Mutating a minibinder against a DUF359 domain-containing protein

The site on this archaeal DUF359 domain-containing protein posed a mixed chemical problem. A binder had to satisfy the backbone hydrogen bonds of an exposed strand, cover a largely nonpolar helix face, and accommodate acidic and basic side chains nearby. The starting design was a 66-residue minibinder.

Target sequence: MVSFYHSTVQKGVILVGEELQKRKRVKKVLTGNGHPLSITDYNSKLVVNYQPDVYFKLRNNKKMIFEILDSEEQKQDIIIADVIRSFLVEDVDSLIFIYKGDEEVEMRIIESLVTISMGLVYKGIPQNELPFGKSGVIRITKKQAMSPENVKREILKRRFSNIK

Starting binder sequence: EPLRLERYEDDDGSRMVWVTINPESFSPNKSGFPHFDPNDPQVRADYRQDMEEAQRIIREFREEDR

Predicted starting complex, target first:
């Protein structure tokens, strides 16, 4: 099920996290498979496990979540699901999408973030209960994803290390 | 503004975009009327206007790539 691209990018993101941990910017580097995040409804009656590809626990204990899109043509409903699940996690700093497709995938990610955020506001969700408002969109091509070390280098070039 | 897009792109075409959503800029939060009624023409007009503003920002961001 997991493609070479997806596995290699995931390992590269883990290496980024480990580098930022050495730099004291990140406390922990975790995978959703080993350490799923819990999503609980308002009354805490339903707990759903969310398994992002990788997440970092930052110095302030907020989470930076990474989702890897491994299709050239990424369907918007998959992006929407990732956005919604991330919005429901407690103490999220940011959501980072990594994709390999063209500019249209980037635009679908941006449009999904706007549409979901606006929909929540129009449904009357108080603004102080809205989740994080910051997301990253990173393009990593198949050529760049030939090794985890190359993925790490490409991500770090993008001023990603400015994590506060 | 409802949306801020910040681009980083190096010489080999690698790129990152930071997307910041500001829900305080959406009409229900600005007006203090967070009631949603999909049959209210004013609510539908406000939604259309907010979406058009966000789409304008996205479109201008795409034009900067060219």
């Amino acid at each position: 099920m997991v493609s070479f691209y997806h596995s290699t990018v995931q390992k590269g993101v883990i290496l980024v996290g480990e580098e930022l941990q050495k730099r004291k910017r990140v406390k922990k580097v975790l995978t959703g498979n080993g350490h799923p995040l819990s999503i609980t409804d308002y009354n805490s009656k339903l707990v759903v496990n969310y398994q992002p590809d990788v997440y970092f626990k930052l110095r302030n204990n907020k989470k930076m979540i990474f989702e890897i899109l491994d299709s050239e043509e990424q369907k918007q409903d998959i992006i929407i699901a990732d956005v919604i699940r991330s919005f429901l996690v407690e103490d999220v700093d940011s959501l980072i999408f990594i994709y390999k497709g063209d500019e249209e995938v980037e635009m679908r990610i941006i449009e999904s973030l706007v549409t979901i955020s606006m929909g929540l506001v129009y449904k009357g969700i108080p603004q102080n209960e809205l989740p994080f408002g910051k997301s990253g969109v990173i393009r990593i091509t198949k050529k760049q994803a030939m090794s985890p070390e190359n993925v790490k280098r490409e991500i770090l070039k993008r001023r990603f290390s400015n994590i506060k | 503004e409802p949306l801020r897009l910040e681009r980083y792109e190096d010489d080999d075409g690698s790129r990152m975009v930071w997307v910041t959503i500001n829900p305080e800029s959406f009409s229900p939060n600005k007006s203090g009327f967070p009631h949603f009624d999909p049959n209210d023409p004013q609510v539908r007009a406000d939604y259309r206007q907010d979406m058009e503003e966000a789409q304008r920002i996205i479109r201008e961001f795409r034009e900067e790539d060219r």

The binder's second strand paired with target Ser135, Val137 and Arg139, while its loops and second helix lay along the target helix running from Glu103 to Tyr122. All structures and effects described here are model predictions, untested by experiment. Mutations always refer to the binder, and each variant was made from the baseline, the best design up to that point.

1. p.Tyr47Leu likely left complex formation about unaffected. In the binder's second helix, Tyr47 had packed on target Met118 and Tyr122. Leucine lost the methionine but kept the tyrosine and added a backbone hydrogen bond to it, suggesting that a smaller nonpolar side chain could serve here. The baseline was kept.

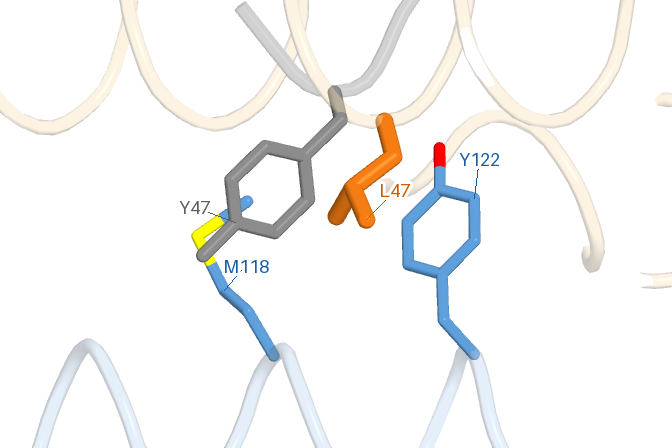
p.Tyr47Leu near target Met118 and Tyr122, with the old side chain in gray, the new one in orange and target residues in blue. Only one of the repeated predictions is pictured each time, with dashes for its possible hydrogen bonds; the text follows the consensus of the predictions, so the two can differ.

2. In the model, p.Tyr8Asp/p.Ser14Asp rendered the binder less sticky toward the target. On the first strand, Tyr8 had rested against target Arg158 and Arg159, whereas Asp8 only grazed Arg159. On the second, Ser14 had hydrogen-bonded to target Gln144, Glu154 and Arg158. Asp14 kept Gln144 and formed a salt bridge with target Arg139, but brought negative charge close to Glu154. Lost packing, repulsion or both may have outweighed the new bridge, and the pair was dropped.

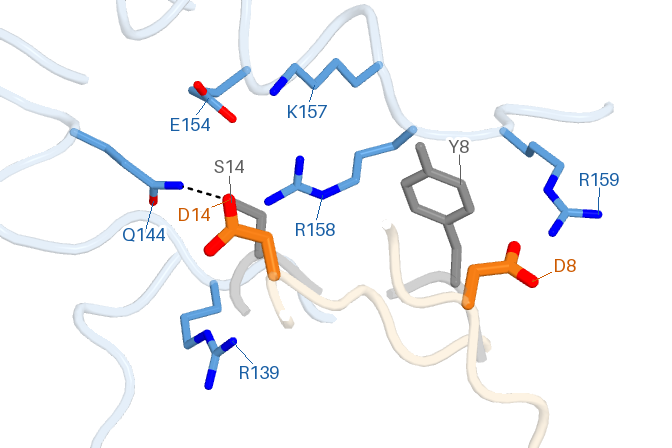
p.Tyr8Asp/p.Ser14Asp near target Arg139, Gln144, Glu154, Lys157, Arg158 and Arg159.

3. p.Met51Gly against the baseline was a tie in predicted binding. Glycine gave up nearly all the packing of this second-helix position on target Met118, while binder Ile21 gained contact with target Leu130. The methionine seemed dispensable, but the baseline stood.

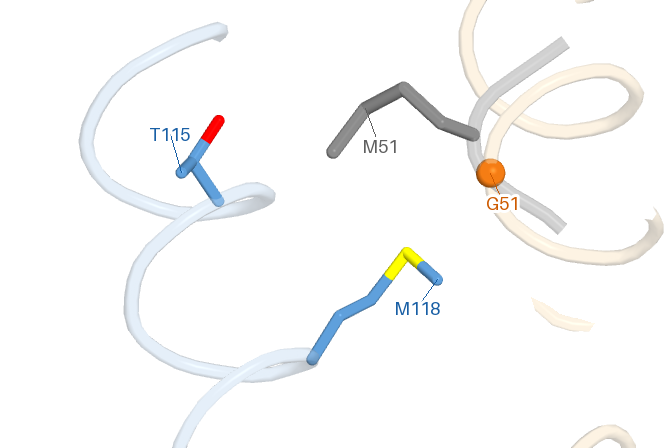
p.Met51Gly near target Thr115 and Met118.

4. The predicted effect of p.Leu3Arg was to weaken binding greatly. Leu3, on the first strand, had packed on target Val114. With arginine the binder could not be placed reliably, so no new contacts could be read. A charged group probably suited this nonpolar patch poorly, and leucine was retained.

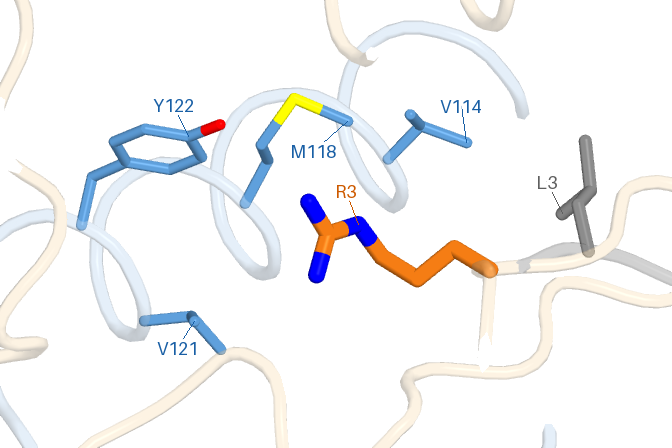
p.Leu3Arg overlaid on the baseline pose, with target Val114, Met118, Val121 and Tyr122.

5. With p.Asp46Trp, the binder was expected to grip the target far more loosely than the baseline did. Asp46, in the second helix, had hydrogen-bonded to target Tyr122 through its backbone. The variant yielded no trustworthy arrangement of the complex. The large indole may have been hard to accommodate, though no contacts were available to confirm this. It was discarded.

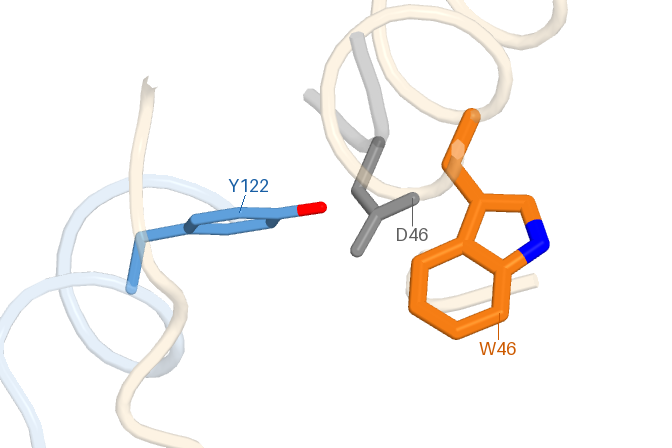
p.Asp46Trp overlaid on the baseline pose, with target Tyr122.

6. p.Pro28Tyr/p.Phe36Ala likely made little difference to complex formation. Pro28, in the first helix, had packed on target Tyr122. Tyr28 packed on both Val121 and Tyr122 and hydrogen-bonded to the target backbone at Met118 and Tyr122. In the loop, Ala36 lost the contacts of Phe36 with target Tyr122 and Lys123. Binder Asp46 and Asp50 also lost their hydrogen bonds to Tyr122, while binder Pro38 gained one. Gains and losses may have cancelled, and neither mutation was kept.

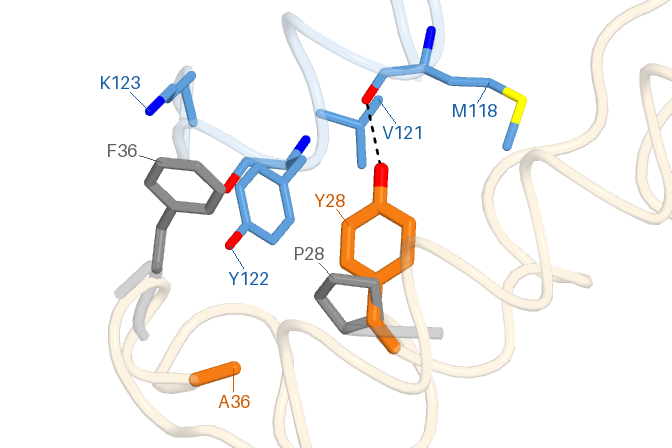
p.Pro28Tyr/p.Phe36Ala near target Met118, Val121, Tyr122 and Lys123.

7. p.Pro28Ile/p.Met51Pro made the modelled binder far less sticky. The original residues had packed on target Tyr122 and Met118, respectively, and the variant had no dependable docking position. Since glycine had been tolerated at 51, lost methionine packing was an unlikely cause. Proline, which lacks a backbone NH, may have disrupted the second helix, but Ile28 could not be excluded. Both were dropped.

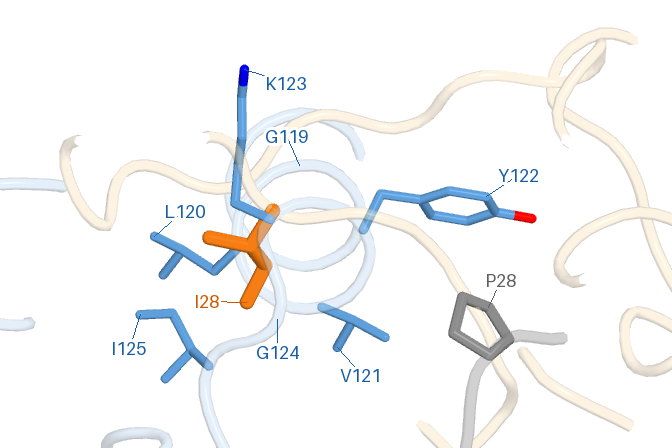
p.Pro28Ile overlaid on the baseline pose, with target Gly119 through Ile125.

8. Between p.Ile21Phe/p.Asp46Asn and the baseline, predicted binding was about even. On the second strand, Phe21 packed on target Val114 as isoleucine had, so one nonpolar group apparently stood in for another. Asn46 lost the backbone hydrogen bond to target Tyr122 and scarcely reached it, while binder Phe26 gained target Leu130. The baseline was unchanged.

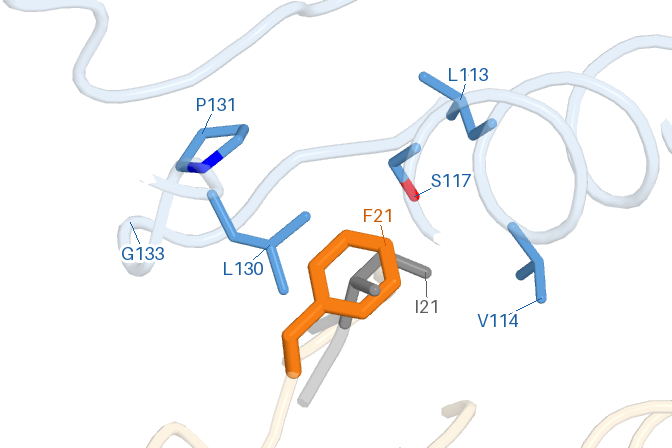
p.Ile21Phe near target Leu113, Val114, Ser117, Leu130, Pro131 and Gly133.

9. What p.Val19Trp did to computed binding was weaken it sharply. Val19 belonged to the paired strand, with its backbone hydrogen-bonded to that of target Ser135. The tryptophan variant could not be docked with confidence. Valine favors strands and takes little room, and an indole plausibly crowded the pairing. Valine stayed.

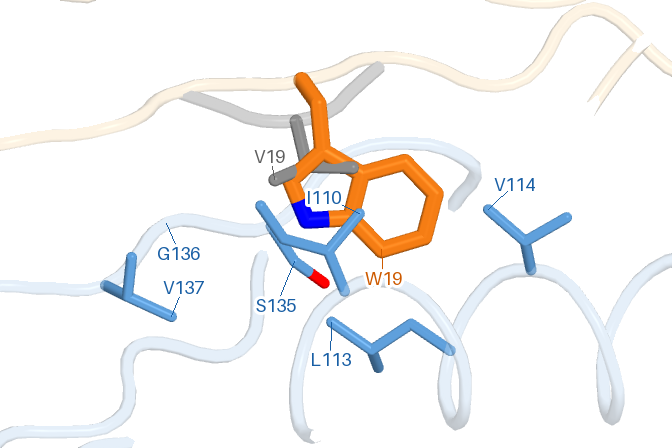
p.Val19Trp near target Ile110, Leu113, Val114, Ser135, Gly136 and Val137.

10. Once p.Leu5Ile/p.Ile58Leu was made, the predicted grip was looser than the baseline's. Leu5 on the first strand and Ile58 in the second helix had both packed on target Ile110. Ile5 now hardly met it, and Leu58 shifted to target Glu111 and Val114. These isomer swaps preserved hydrophobicity, so altered branching probably spoiled the fit around Ile110. Their separate effects were unresolved, and neither was kept.

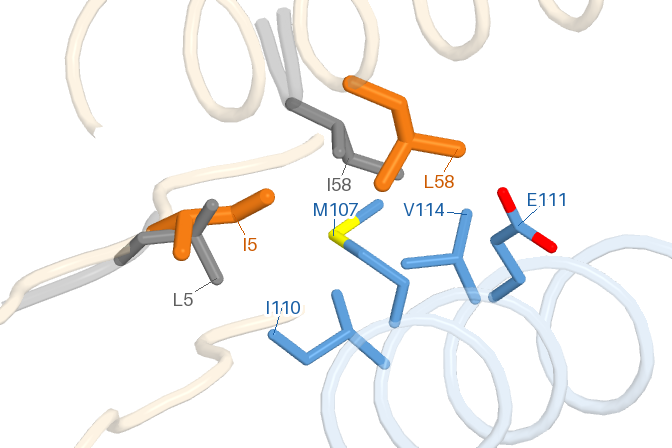
p.Leu5Ile/p.Ile58Leu near target Met107, Ile110, Glu111 and Val114.

11. p.Phe36Trp likely favored complex formation, and by a large margin. Phe36, in the loop, had packed on target Tyr122 and Lys123, whereas Trp36 packed only on Tyr122. The broader indole may have covered the tyrosine ring better, but the contacts alone did not explain the gain. This variant became the baseline.

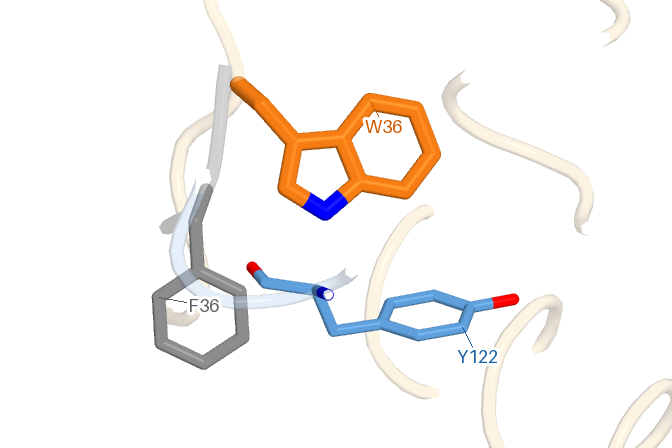
p.Phe36Trp beside target Tyr122, with the old binder overlaid on the new pose.

12. In the model, p.Glu24Val left the binder less sticky toward the target. Neither residue at this loop position made a lasting target contact. Elsewhere, binder Pro23 gained target Met118, and Pro38 and Arg44 gained target Tyr122, while binder Glu9 lost a salt bridge and Gly13 a backbone hydrogen bond to target Arg139. The effect seemed indirect, perhaps through loop conformation. Glutamate was retained.

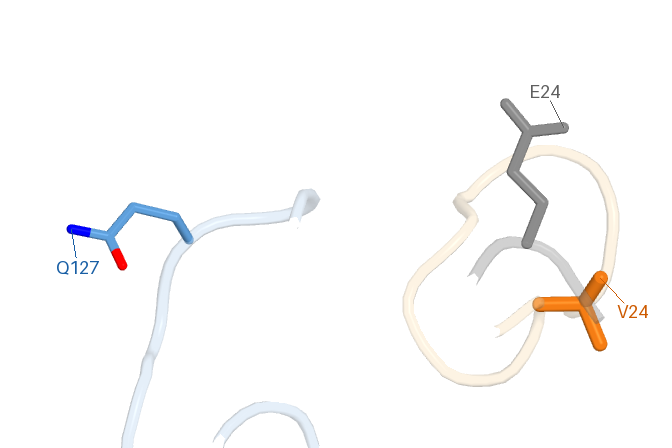
p.Glu24Val near target Gln127.

13. For p.Asn29Tyr/p.Asp46Glu, the predicted binding advantage lay with the baseline. In the first helix, Asn29 had brushed target Val121, and Tyr29 packed on target Gln127 instead. Glu46 lost the packing and backbone hydrogen bond that Asp46 had made with target Tyr122. Binder Ile21 also lost its backbone bond to target Gly133, and Pro23 its packing on target Leu130. The new tyrosine contact apparently did not repay these losses, and the pair was dropped.

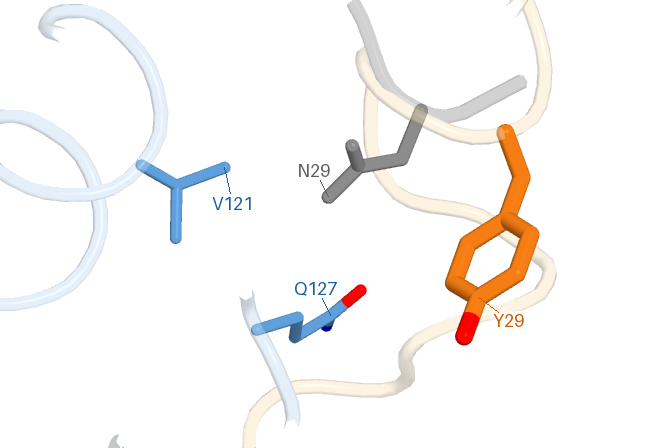
p.Asn29Tyr near target Val121 and Gln127.

14. The computed effect of p.Asp46Phe/p.Ala54Met was to strengthen binding. Phe46 kept the backbone hydrogen bond and packing with target Tyr122. Further along the second helix, Ala54 had barely reached target Val114 and Met118, whereas Met54 packed on both. Binder Pro23 and Trp36 gained target Val121, and Trp36 also met target Asn128, although the bonds from binder Glu9 and Gly13 to target Arg139 were lost. Fuller nonpolar coverage plausibly helped, but neither mutation could be credited alone. Both joined Trp36 in the new baseline.

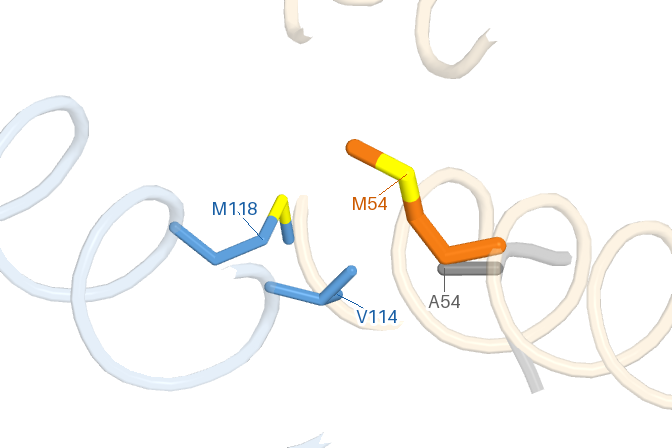
p.Ala54Met near target Val114 and Met118.

15. With p.Arg62Gln, the binder was predicted to hold the target far more loosely. Late in the second helix, Arg62 had formed a salt bridge with target Glu104 and packed on target Met107. Glutamine kept only the packing, and binder Ile21 and Trp36 lost contacts with a distant target loop. A positive charge probably helped secure the helix against this acidic patch. Arginine stayed.

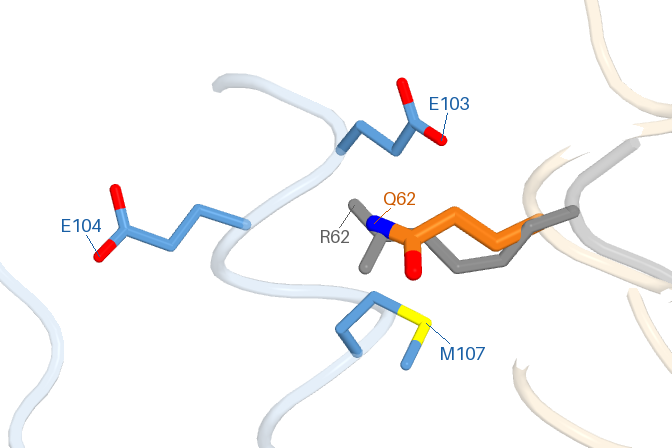
p.Arg62Gln near target Glu103, Glu104 and Met107.

16. p.Asp50Ile likely disfavored complex formation strongly. Asp50, in the second helix, had packed on target Met118 and hydrogen-bonded to target Tyr122. Isoleucine kept the packing but could not make that bond, and binder Phe26 and Pro28 also lost Tyr122, though Arg44 gained it. The bond had vanished without net cost in variant 6, so the wider disturbance may have mattered too. The mutation was rejected.

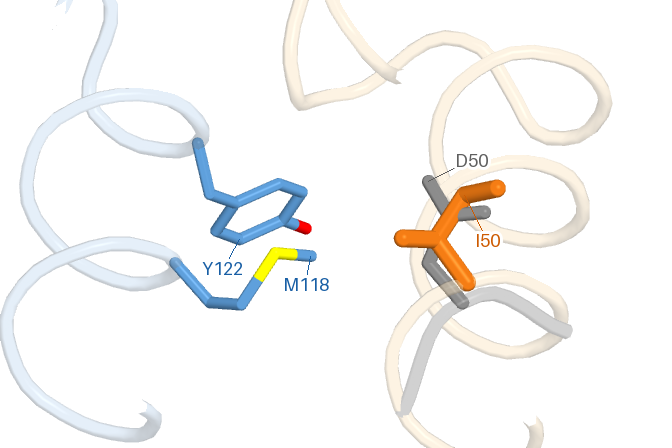
p.Asp50Ile near target Met118 and Tyr122.

17. p.Phe26Tyr rendered the modelled binder much less sticky. In the loop, Phe26 had packed on target Met118, Val121 and Tyr122. Tyrosine lost Tyr122, and binder Trp36 lost target Asn128. The added hydroxyl gained no hydrogen bond to the target and may have been costly to bury among nonpolar groups. Phenylalanine was kept.

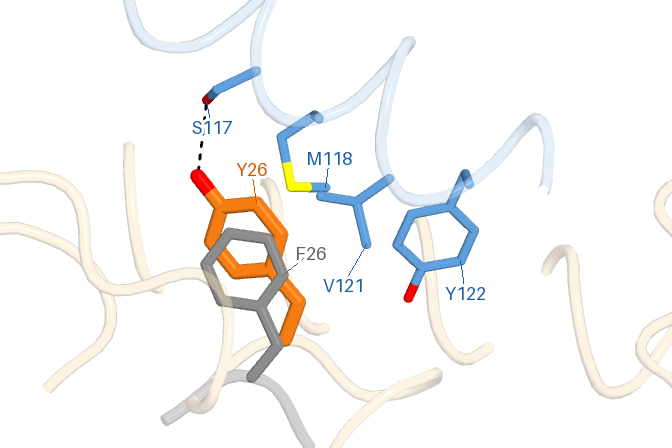
p.Phe26Tyr near target Ser117, Met118, Val121 and Tyr122.

18. Comparing p.Phe26Leu/p.Ile58Leu with the baseline, predicted binding favored the baseline. Leu26 held target Met118 but lost Val121 and Tyr122. Leu58 traded packing on target Ile110 for glancing contacts with Met107, Ile110 and Glu111. Binder Val17 and Val19 moved onto Ile110 as Leu5 left it. Poorer fit at either position could have been responsible, and neither mutation was carried forward.

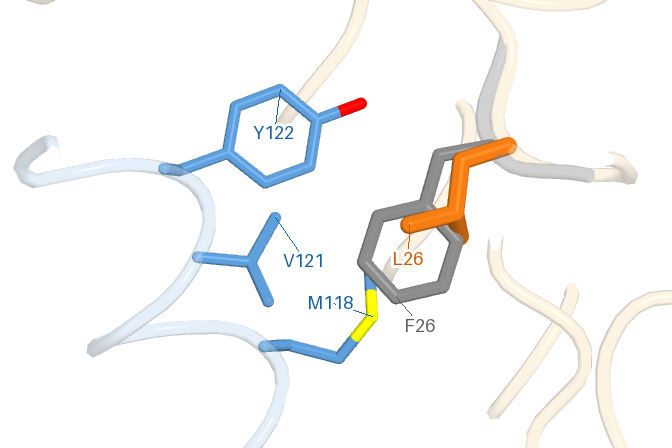
p.Phe26Leu near target Met118, Val121 and Tyr122.

The best design overall was variant 14, carrying p.Phe36Trp/p.Asp46Phe/p.Ala54Met. It was predicted to bind far better than the starting design, with a confidently modelled interface.

Final binder sequence: EPLRLERYEDDDGSRMVWVTINPESFSPNKSGFPHWDPNDPQVRAFYRQDMEEMQRIIREFREEDR

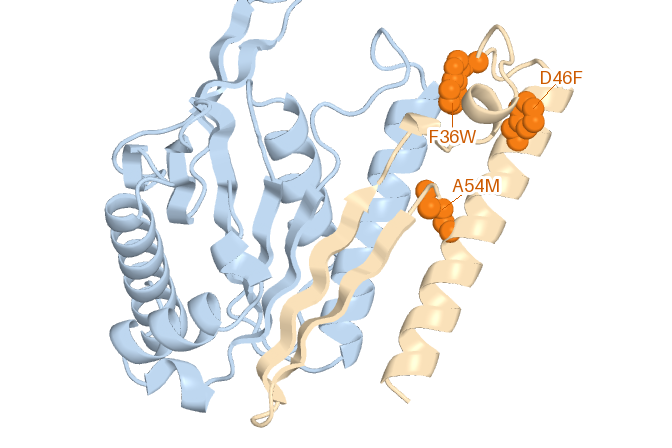
The whole final complex, with the target in pale blue, the binder in pale orange and side chains differing from the start as orange spheres.

The predictions favored a binder that paired a strand with the target backbone and closely covered the neighboring helix. Binder Arg15, Val17, Val19 and Ile21 carried the pairing, with compact valine preferred to tryptophan at 19. Around target Met118, Val121 and Tyr122, the preferred side chains were tryptophan at binder 36, phenylalanine at 26 and aspartate at 50, plus Phe46 and Met54 as a pair. Target Val114 and Ile110 were well served by binder Leu3, Leu5 and Ile58. Binder positions 47 and 51 tolerated leucine and glycine, respectively.

At the charged margins, the models favored binder Arg62 against target Glu104, and Tyr8 with neutral Ser14 near target Arg158 and Glu154. They argued against arginine at binder 3, valine at 24, a ring hydroxyl at 26, tryptophan at 46, isoleucine at 50 and removal of the charge at 62. Proline at 51 and leucine at 58 were also suspect, though each was tried only alongside another mutation.